The target was a DUF2203 family protein from a Bdellovibrionales bacterium, possibly a single domain of it.

Target sequence: MLGPQVVEICRQGKVSIDTANERVAVIWRFTKTQSQLVDRLIAQLEAVNHDQLDRVNELETEINDLINRWHSKIRKLGGCPKGLWMADFDSGDGYFSWKFPEREILYWRPYEDGFADRMPVEKWLRRRNLQATAYAASILP

Starting binder sequence: DEERRRIERFYYLLEYLIQRFSRKLEERAKKNKSPDGRKKLKAFKKILKAFKKFLRNPKSGNSPSVFSFFREVIRIFRR

Folding the sequences together gives this model.
């Protein structure tokens, strides 16, 4: 572990849960393709004789390129890659947490804890609804 | 930022490889309770321990690529 100086890595701008779900719909198909390609190359790397240095280097280069392309696509769509094949989207008060093959945002987690258990997004929604109701009540005559 | 992103990719790829080979070891252990499966799990844990030691002291000289750790993990499965 890199220790306590590991910084929050990605702030791409706040998105709504609806926007995050639209992005997941696009990302899902791309992630399926990229993960299948990477897994195929890893299987080839598992089978190759390690004395075949040129073949090993070719496979490693191809795997890294596919992962870089996936990371770039996630970032272009406003997400933060958090592992193969996971991404976070900034909710303004934490992260919507997505993990392939989930078809939509199912979880949320706070900013300060990148390793904590993800909570169901419905719990996050309920908290925001209670806060909005309390605020509205506080400003009414 | 580019160095931090490179370190992120390194961690995430390594975690993915660890999960993949851990599943293979668990499957072998379930199918036959052989000493070979336990030996490979032990060697795998040894590599993980060495990797964790490297992460605690990342300025200790040459930085291994993620693929050097991947090659060590593959060597476990070939034995």
């Amino acid at each position: 572990m890199l220790g306590p100086q590991v910084v929050e890595i990605c702030r791409q701008g706040k998105v709504s849960i609806d926007t995050a779900n639209e992005r997941v719909a696009v990302i899902w198909r791309f992630t399926k393709t990229q993960s299948q390609l990477v897994d195929r190359l890893i299987a080839q790397l598992e089978a190759v004789n390690h004395d075949q240095l040129d073949r090993v280097n070719e496979l490693e280069t191809e795997i890294n390129d596919l992962i870089n392309r996936w990371h770039s696509k996630i970032r272009k769509l406003g997400g933060c890659p958090k592992g193969l094949w996971m991404a976070d989207f900034d909710s303004g008060d934490g992260y919507f947490s997505w993990k392939f093959p989930e078809r939509e945002i199912l979880y949320w987690r706070p900013y300060e804890d990148g390793f904590a258990d993800r909570m169901p997004v419905e719990k996050w929604l309920r908290r925001r609804n209670l806060q909005a109701t309390a605020y509205a009540a506080s400003i009414l005559p | 930022d580019e160095e931090r992103r490179r370190i992120e990719r390194f961690y995430y790829l390594l975690e993915y490889l660890i999960q993949r080979f851990s599943r293979k070891l668990e499957e072998r252990a379930k199918k036959n309770k052989s000493p070979d499966g336990r030996k490979k799990l032990k060697a795998f844990k040894k590599i993980l321990k060495a990797f964790k030691k490297f992460l605690r002291n990342p300025k200790s000289g040459n930085s291994p690529s993620v693929f050097s750790f991947f090659r060590e993990v593959i060597r476990i499965f070939r034995r």

All structures and binding effects described here were predicted by computation, and none was measured.

The first trial paired E8F, in the binder's first helix, with R78S, in its tail. In a word, the prediction was worse. Neither the starting design nor the variant had a reliable placement on the target, so no contact could explain the loss of these charged side chains as harmful. The start remained the working design.

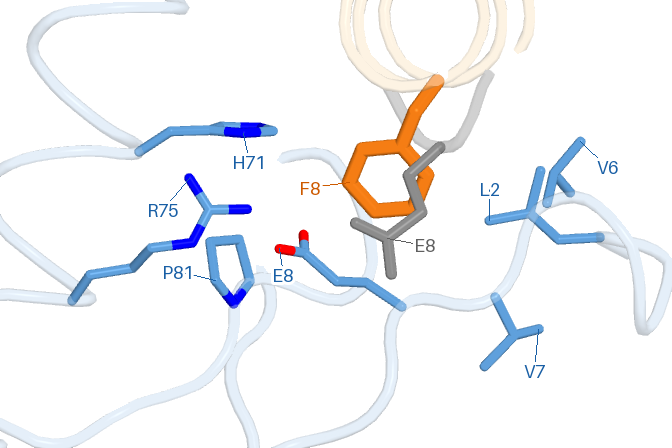
Binder mutation E8F near target V6, H71 and R75, with the old side chain gray, the new one orange and target residues blue. Throughout, dashed lines are the polar contacts of just the one model drawn; only those that persist from model to model count as bonds in the text.

Carrying L13F and Y16T, the binder was expected to attach less firmly. One first-helix side chain grew into a ring while another lost its ring, but the binding geometry remained uncertain, and both mutations were dropped.

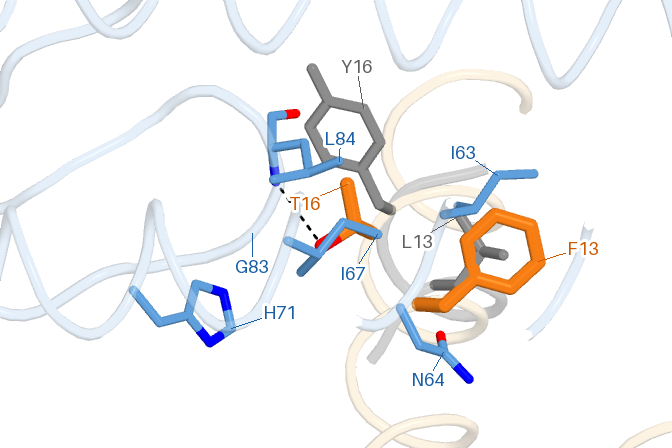
L13F and Y16T near target I63, I67 and L84, with the old binder overlaid on the new pose.

Trial 3 combined L13M with F70L, in the third helix, and predicted affinity sank below that of the working design. Both positions stayed hydrophobic while changing shape. With no dependable pose, neither could be singled out.

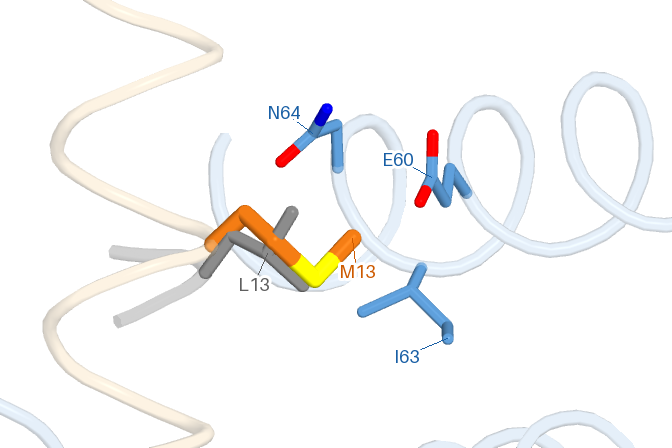
L13M near target E60, I63 and N64, with the old binder overlaid on the new pose.

With R5F, E8R, K24L and R78W in place, the modelled binder engaged the target less well than the working design. The set reversed one charge and replaced other charges with hydrophobic groups, without settling where the binder sat. It was discarded.

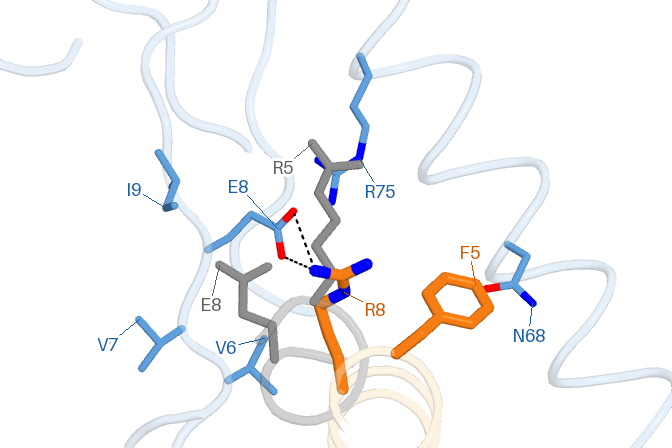
R5F and E8R near target V6, E8, N68 and R75.

In predicted binding, the K24N and I74L variant was impaired. It removed a positive charge from the first helix and moved a side-chain branch in the third, but the interface was too uncertain to show which mattered.

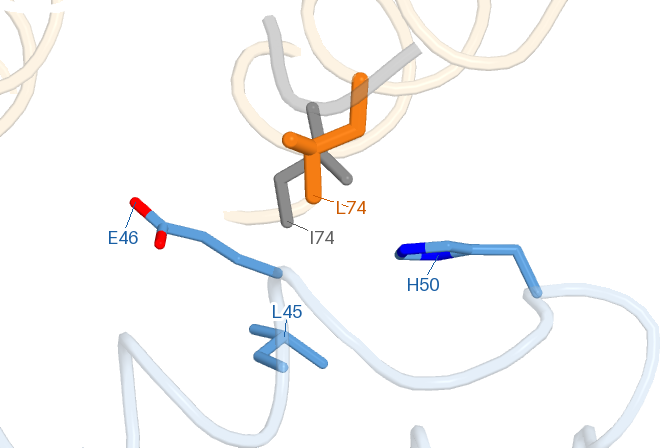
I74L near target L45, E46 and H50.

The variant with Y12F, Y16M and R71N probably bound worse, according to the model. The first helix lost tyrosine hydroxyls and the third lost a charge, and again no trustworthy contacts accounted for the result.

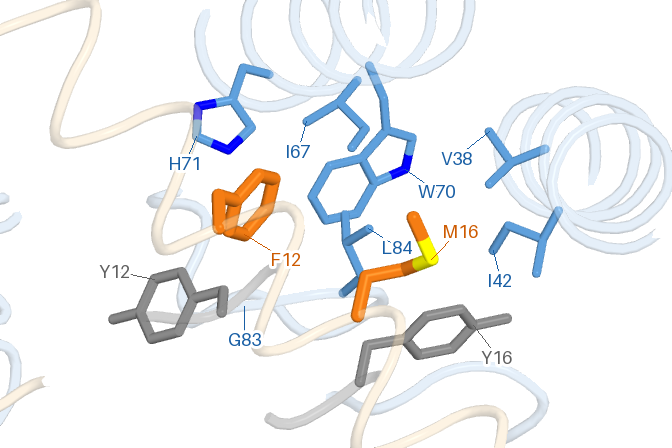
Y12F and Y16M near target I42, I67, H71 and L84.

For R4K, Y11W, Y16E and R78Y together, the computed verdict was worse. The pose stayed unresolved. Every replacement of binder Y16 or R78 so far had fared poorly, though always alongside other mutations.

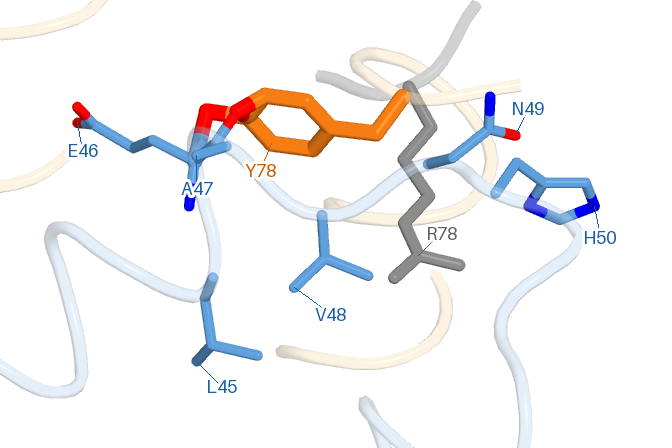
R78Y near target L45, E46 and H50, with the old binder overlaid on the new pose.

Carrying E8Y alone, the binder was predicted to hold the target less firmly. This time the loss belonged to a single mutation. Glutamate had also outdone phenylalanine and arginine here within larger sets, suggesting that it was useful, though no reliable contact showed why.

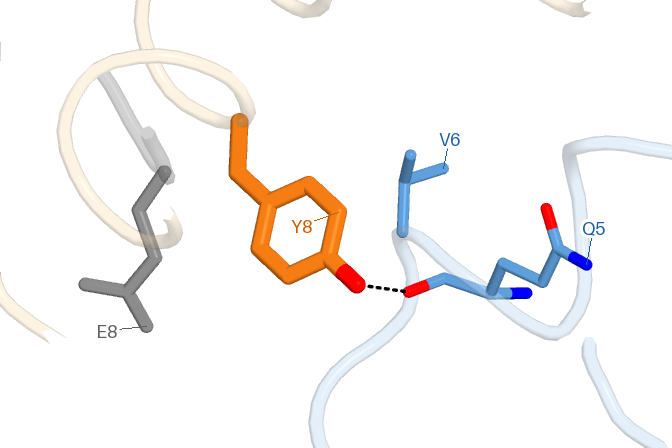
E8Y near target Q5 and V6, with the old binder overlaid on the new pose.

The R4Q variant's computed affinity stayed about level with that of the working design. The charge near the start of the first helix seemed dispensable in this poorly placed binder, and the mutation was not kept.

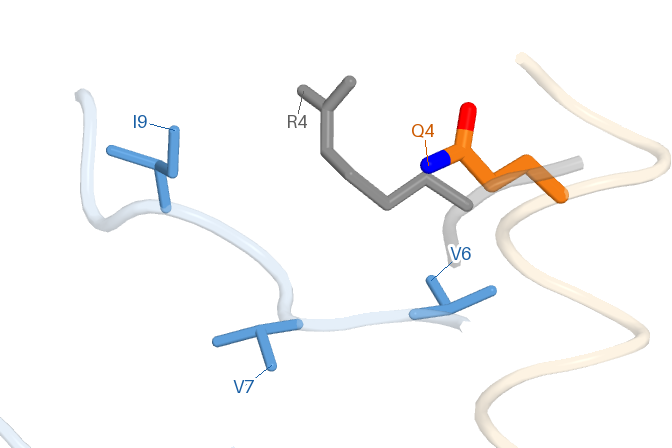
R4Q near target V6, V7 and I9.

With E8T, R9K, F67Y and F70M, the target was engaged less well in the prediction. These changes to the first and third helices yielded no convincing pose. The result agreed with a preference for binder E8 without isolating it.

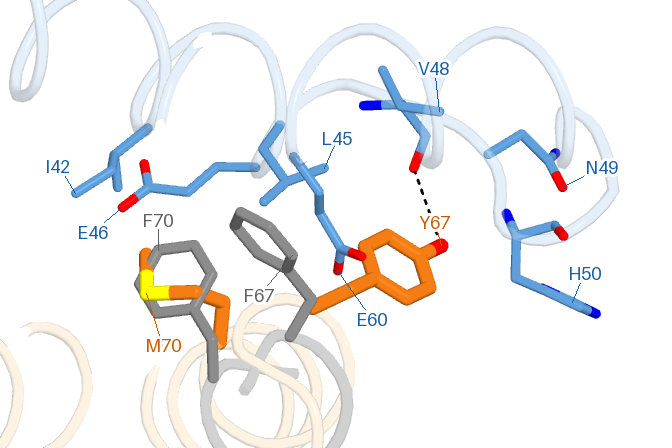
F67Y and F70M near target L45, H50 and E60, with the old binder overlaid on the new pose.

As for L17Q, modelled binding was impaired. A polar amide replaced leucine in the first helix, so a loss of hydrophobic packing was a plausible cause, although no firm contacts confirmed it. The starting sequence was still the working design.

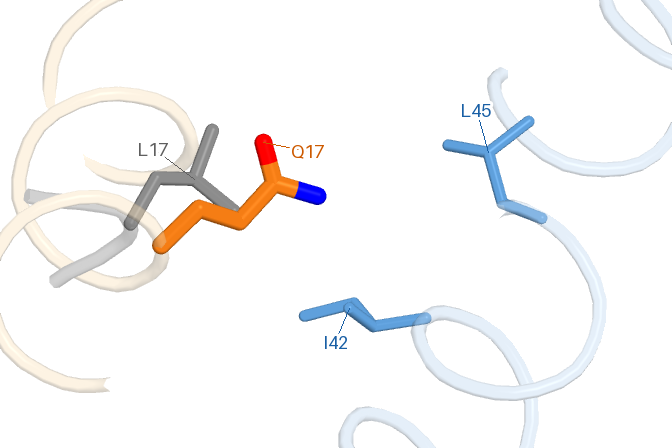
L17Q near target I42 and L45.

Trial 12 introduced R56K, in the second helix, and G61F, in the following loop, and the variant was predicted to bind better. The binder now had a credible placement, yet neither new residue touched the target consistently. Replacing flexible glycine might have restrained the loop, but the pair was never separated and the contacts offered no explanation. Both entered the working design.

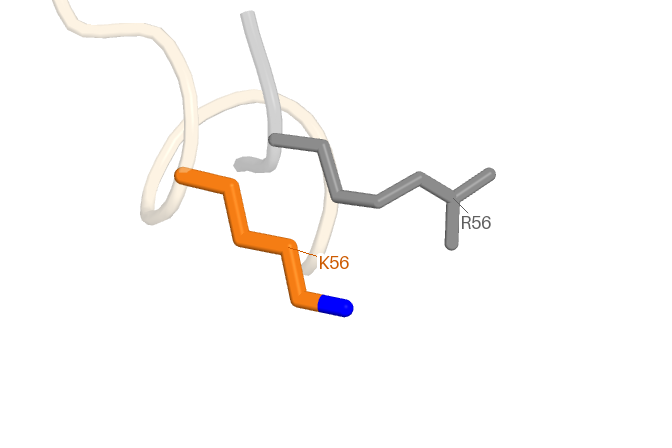
R56K, with the old binder overlaid on the new pose and no target residue near enough to draw.

Summed up in a word, the prediction for R5Q, R9N, Y12E and L55K was better. Binder R5 had lain against target R75, placing like charges together. Neutral Q5 removed that pairing and only grazed target N64, N68 and H71. Binder R9 had hydrogen-bonded to target N68 and packed against N68 and H71, whereas the shorter N9 hydrogen-bonded to both N64 and N68 and rested on I67. An amide can both donate and accept hydrogen bonds, which suits neighboring asparagines.

Binder Y12 had leaned on target K82 and G83, while E12 stayed against G83 and added a hydrogen bond to H71. In the second helix, K55 reached target P4, where leucine had made no lasting contact. The whole pose also shifted: binder R6 met target N64 and binder F10 met target E60, while binder L13 left target I67 and binder Y16 lost its packing on I42 and hydrogen bond to W85. Less repulsion and better polar pairing may have outweighed those losses. All four mutations were carried forward, with the credit shared.

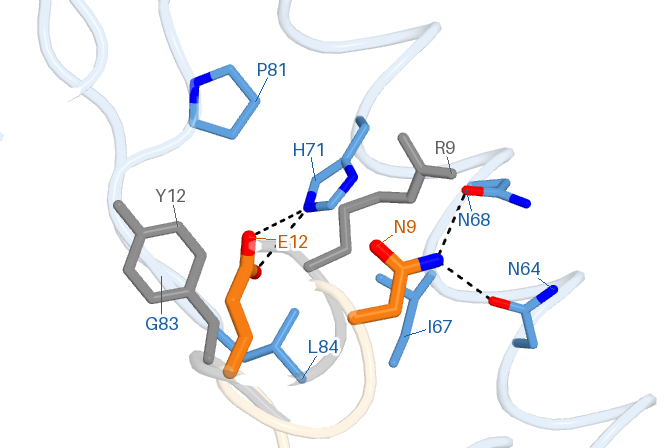
R9N and Y12E near target N64, I67, N68, H71 and G83.

Carrying K33N and F70Y, the binder was expected to attach more firmly. Loop position 33 stayed clear of the target with either residue. In the third helix, F70 had packed against target L45, whereas Y70 lay against target E60 and hydrogen-bonded to it, and binder I74 gained contact with target I42. A hydroxyl able to donate to a carboxylate, which the earlier leucine and methionine also lacked, was the likeliest explanation, though it was not tested alone. Both mutations were kept.

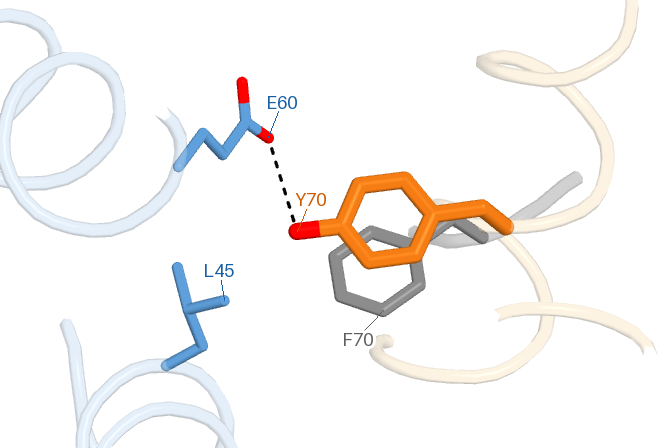
F70Y near target L45 and E60.

With K55M and R79Q, predicted affinity fell below that of the working design. Binder K55 by then had no persistent contact, and M55 reached target L2, while the terminal Q79 lost the arginine's light touch on target E46. The pose shifted, bringing binder L13 onto target I63 and giving binder R71 a hydrogen bond to the backbone of target V48. Target E60, however, lost the packing of binder F10, the hydrogen bond from Y70 and a salt bridge with R71. Those losses probably outweighed the gains, and the pair was rejected.

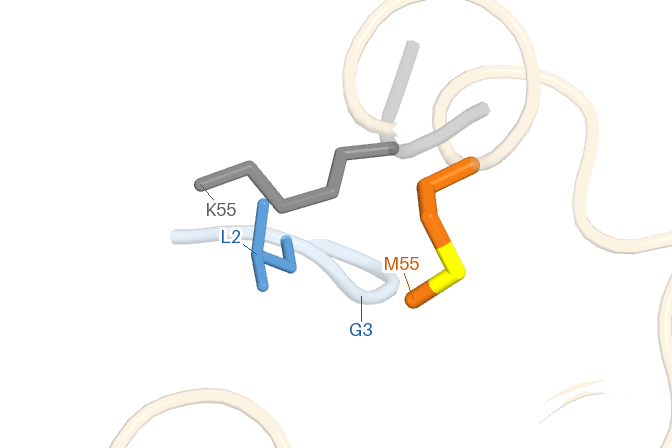
K55M near target L2 and G3, with the old binder overlaid on the new pose.

With R20F in place, the modelled binder engaged the target less well. Arginine in the first helix had formed a salt bridge with target D39, while phenylalanine, which cannot complement a carboxylate, found no stable partner. This single mutation pointed to the value of the charge pair, and R20 stayed.

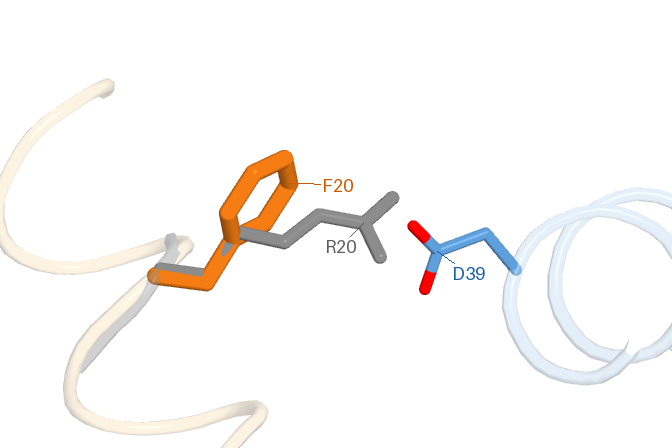
R20F near target D39.

In computed binding, the variant with E2P, F21Y and K24R was improved. All three lay in the first helix, with position 2 at its very beginning, where proline is easily tolerated and neither residue held the target. Binder F21 had only brushed target E46, but Y21 packed against it and donated a hydrogen bond. R24 formed a salt bridge with the same glutamate, which lysine had not steadily reached.

Elsewhere, binder R78 settled against target H50 and the backbone of binder R79 hydrogen-bonded to that of target E46, while binder R6 lost a hydrogen bond to target T61. Surrounding E46 with donors and positive charge plausibly drove the gain, and the three mutations joined the working design together.

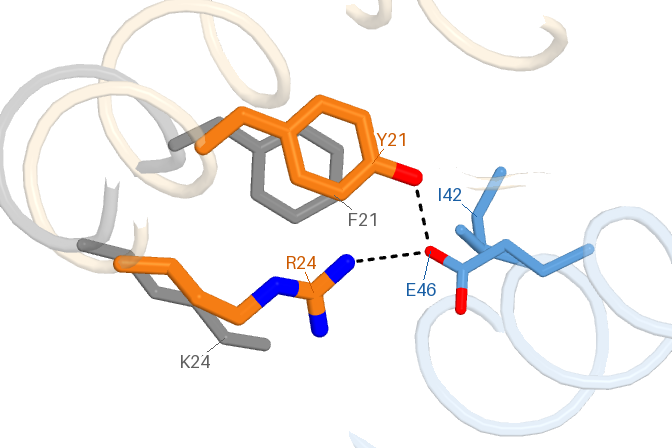
F21Y and K24R near target I42 and E46.

The F77V variant probably bound better, by the model's estimate, and was adopted. Both residues, near the end of the third helix, packed against target E46. Binder I74 lost its contact with target I42, and the backbone hydrogen bond from R79 disappeared. The smaller valine may have fitted more comfortably beside the glutamate, but the contacts did not explain the gain.

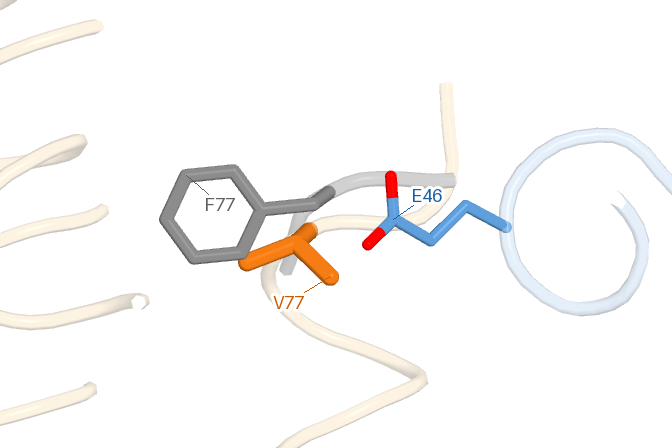
F77V near target E46.

For F44L, the one-word prediction was worse. Neither side chain at this second-helix position had a sustained contact with the target. Nevertheless, the salt bridge between binder R24 and target E46 was lost, while binder F10, Y70 and I74 gained packing on target N64, L45 and E46, respectively. Phenylalanine may have supported the arrangement of the binder's helices, and it was retained.

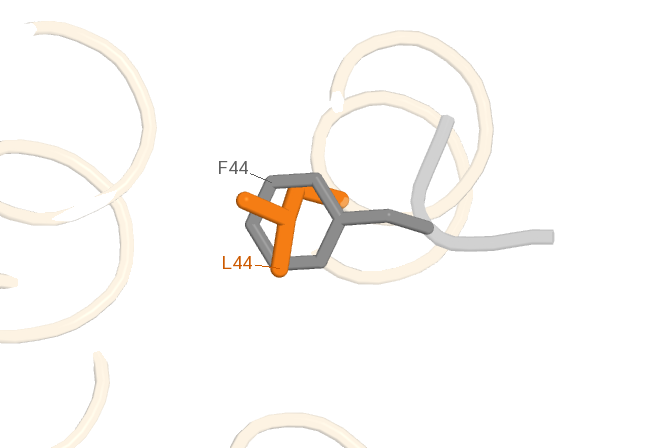
F44L, with no target residue near enough to draw.

The best design overall was the one from trial 18, predicted to bind far better than the start and with a confidently modelled interface. It carried E2P, R5Q, R9N, Y12E, F21Y, K24R, K33N, L55K, R56K, G61F, F70Y and F77V.

Final binder sequence: DPERQRIENFYELLEYLIQRYSRRLEERAKKNNSPDGRKKLKAFKKILKAFKKFKKNPKSFNSPSVFSFYREVIRIVRR

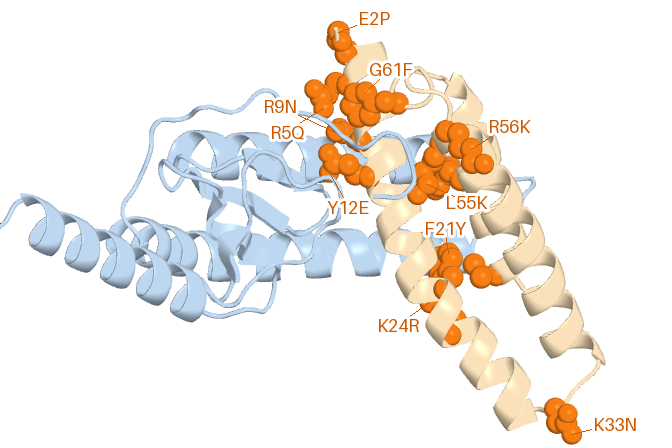
The final complex, with the target pale blue, the binder pale orange and side chains that differ from the start as orange spheres.

For this target, the predictions favored a hydrophobic center bordered by matched polar groups, supplied mostly by the binder's first helix. At the center, binder L13 and L17 covered target I42, with L13 also on L84, while binder Y16 packed against target L84 and W85. The target's acidic residues were best met by arginines and tyrosines: binder R20 and Y16 at D39, Y21 and R24 at E46, and Y70 at E60, with F10 packed alongside. The polar patch favored an amide at binder position 9 for target N64 and N68, and a carboxylate at position 12 for target H71. At the edges, binder R6 lay on target N64, F61 on target V6 and the small V77 on target E46, while R78 touched target E46 and H50 and hydrogen-bonded to the backbone of L45.

The predictions argued against placing a positive charge beside target R75, giving up the salt bridges to target D39 and E46, or trading the contacts at target E60 for new packing elsewhere. They also disfavored glutamine in place of binder L17 and leucine in place of binder F44, a residue that mattered without steadily touching the target.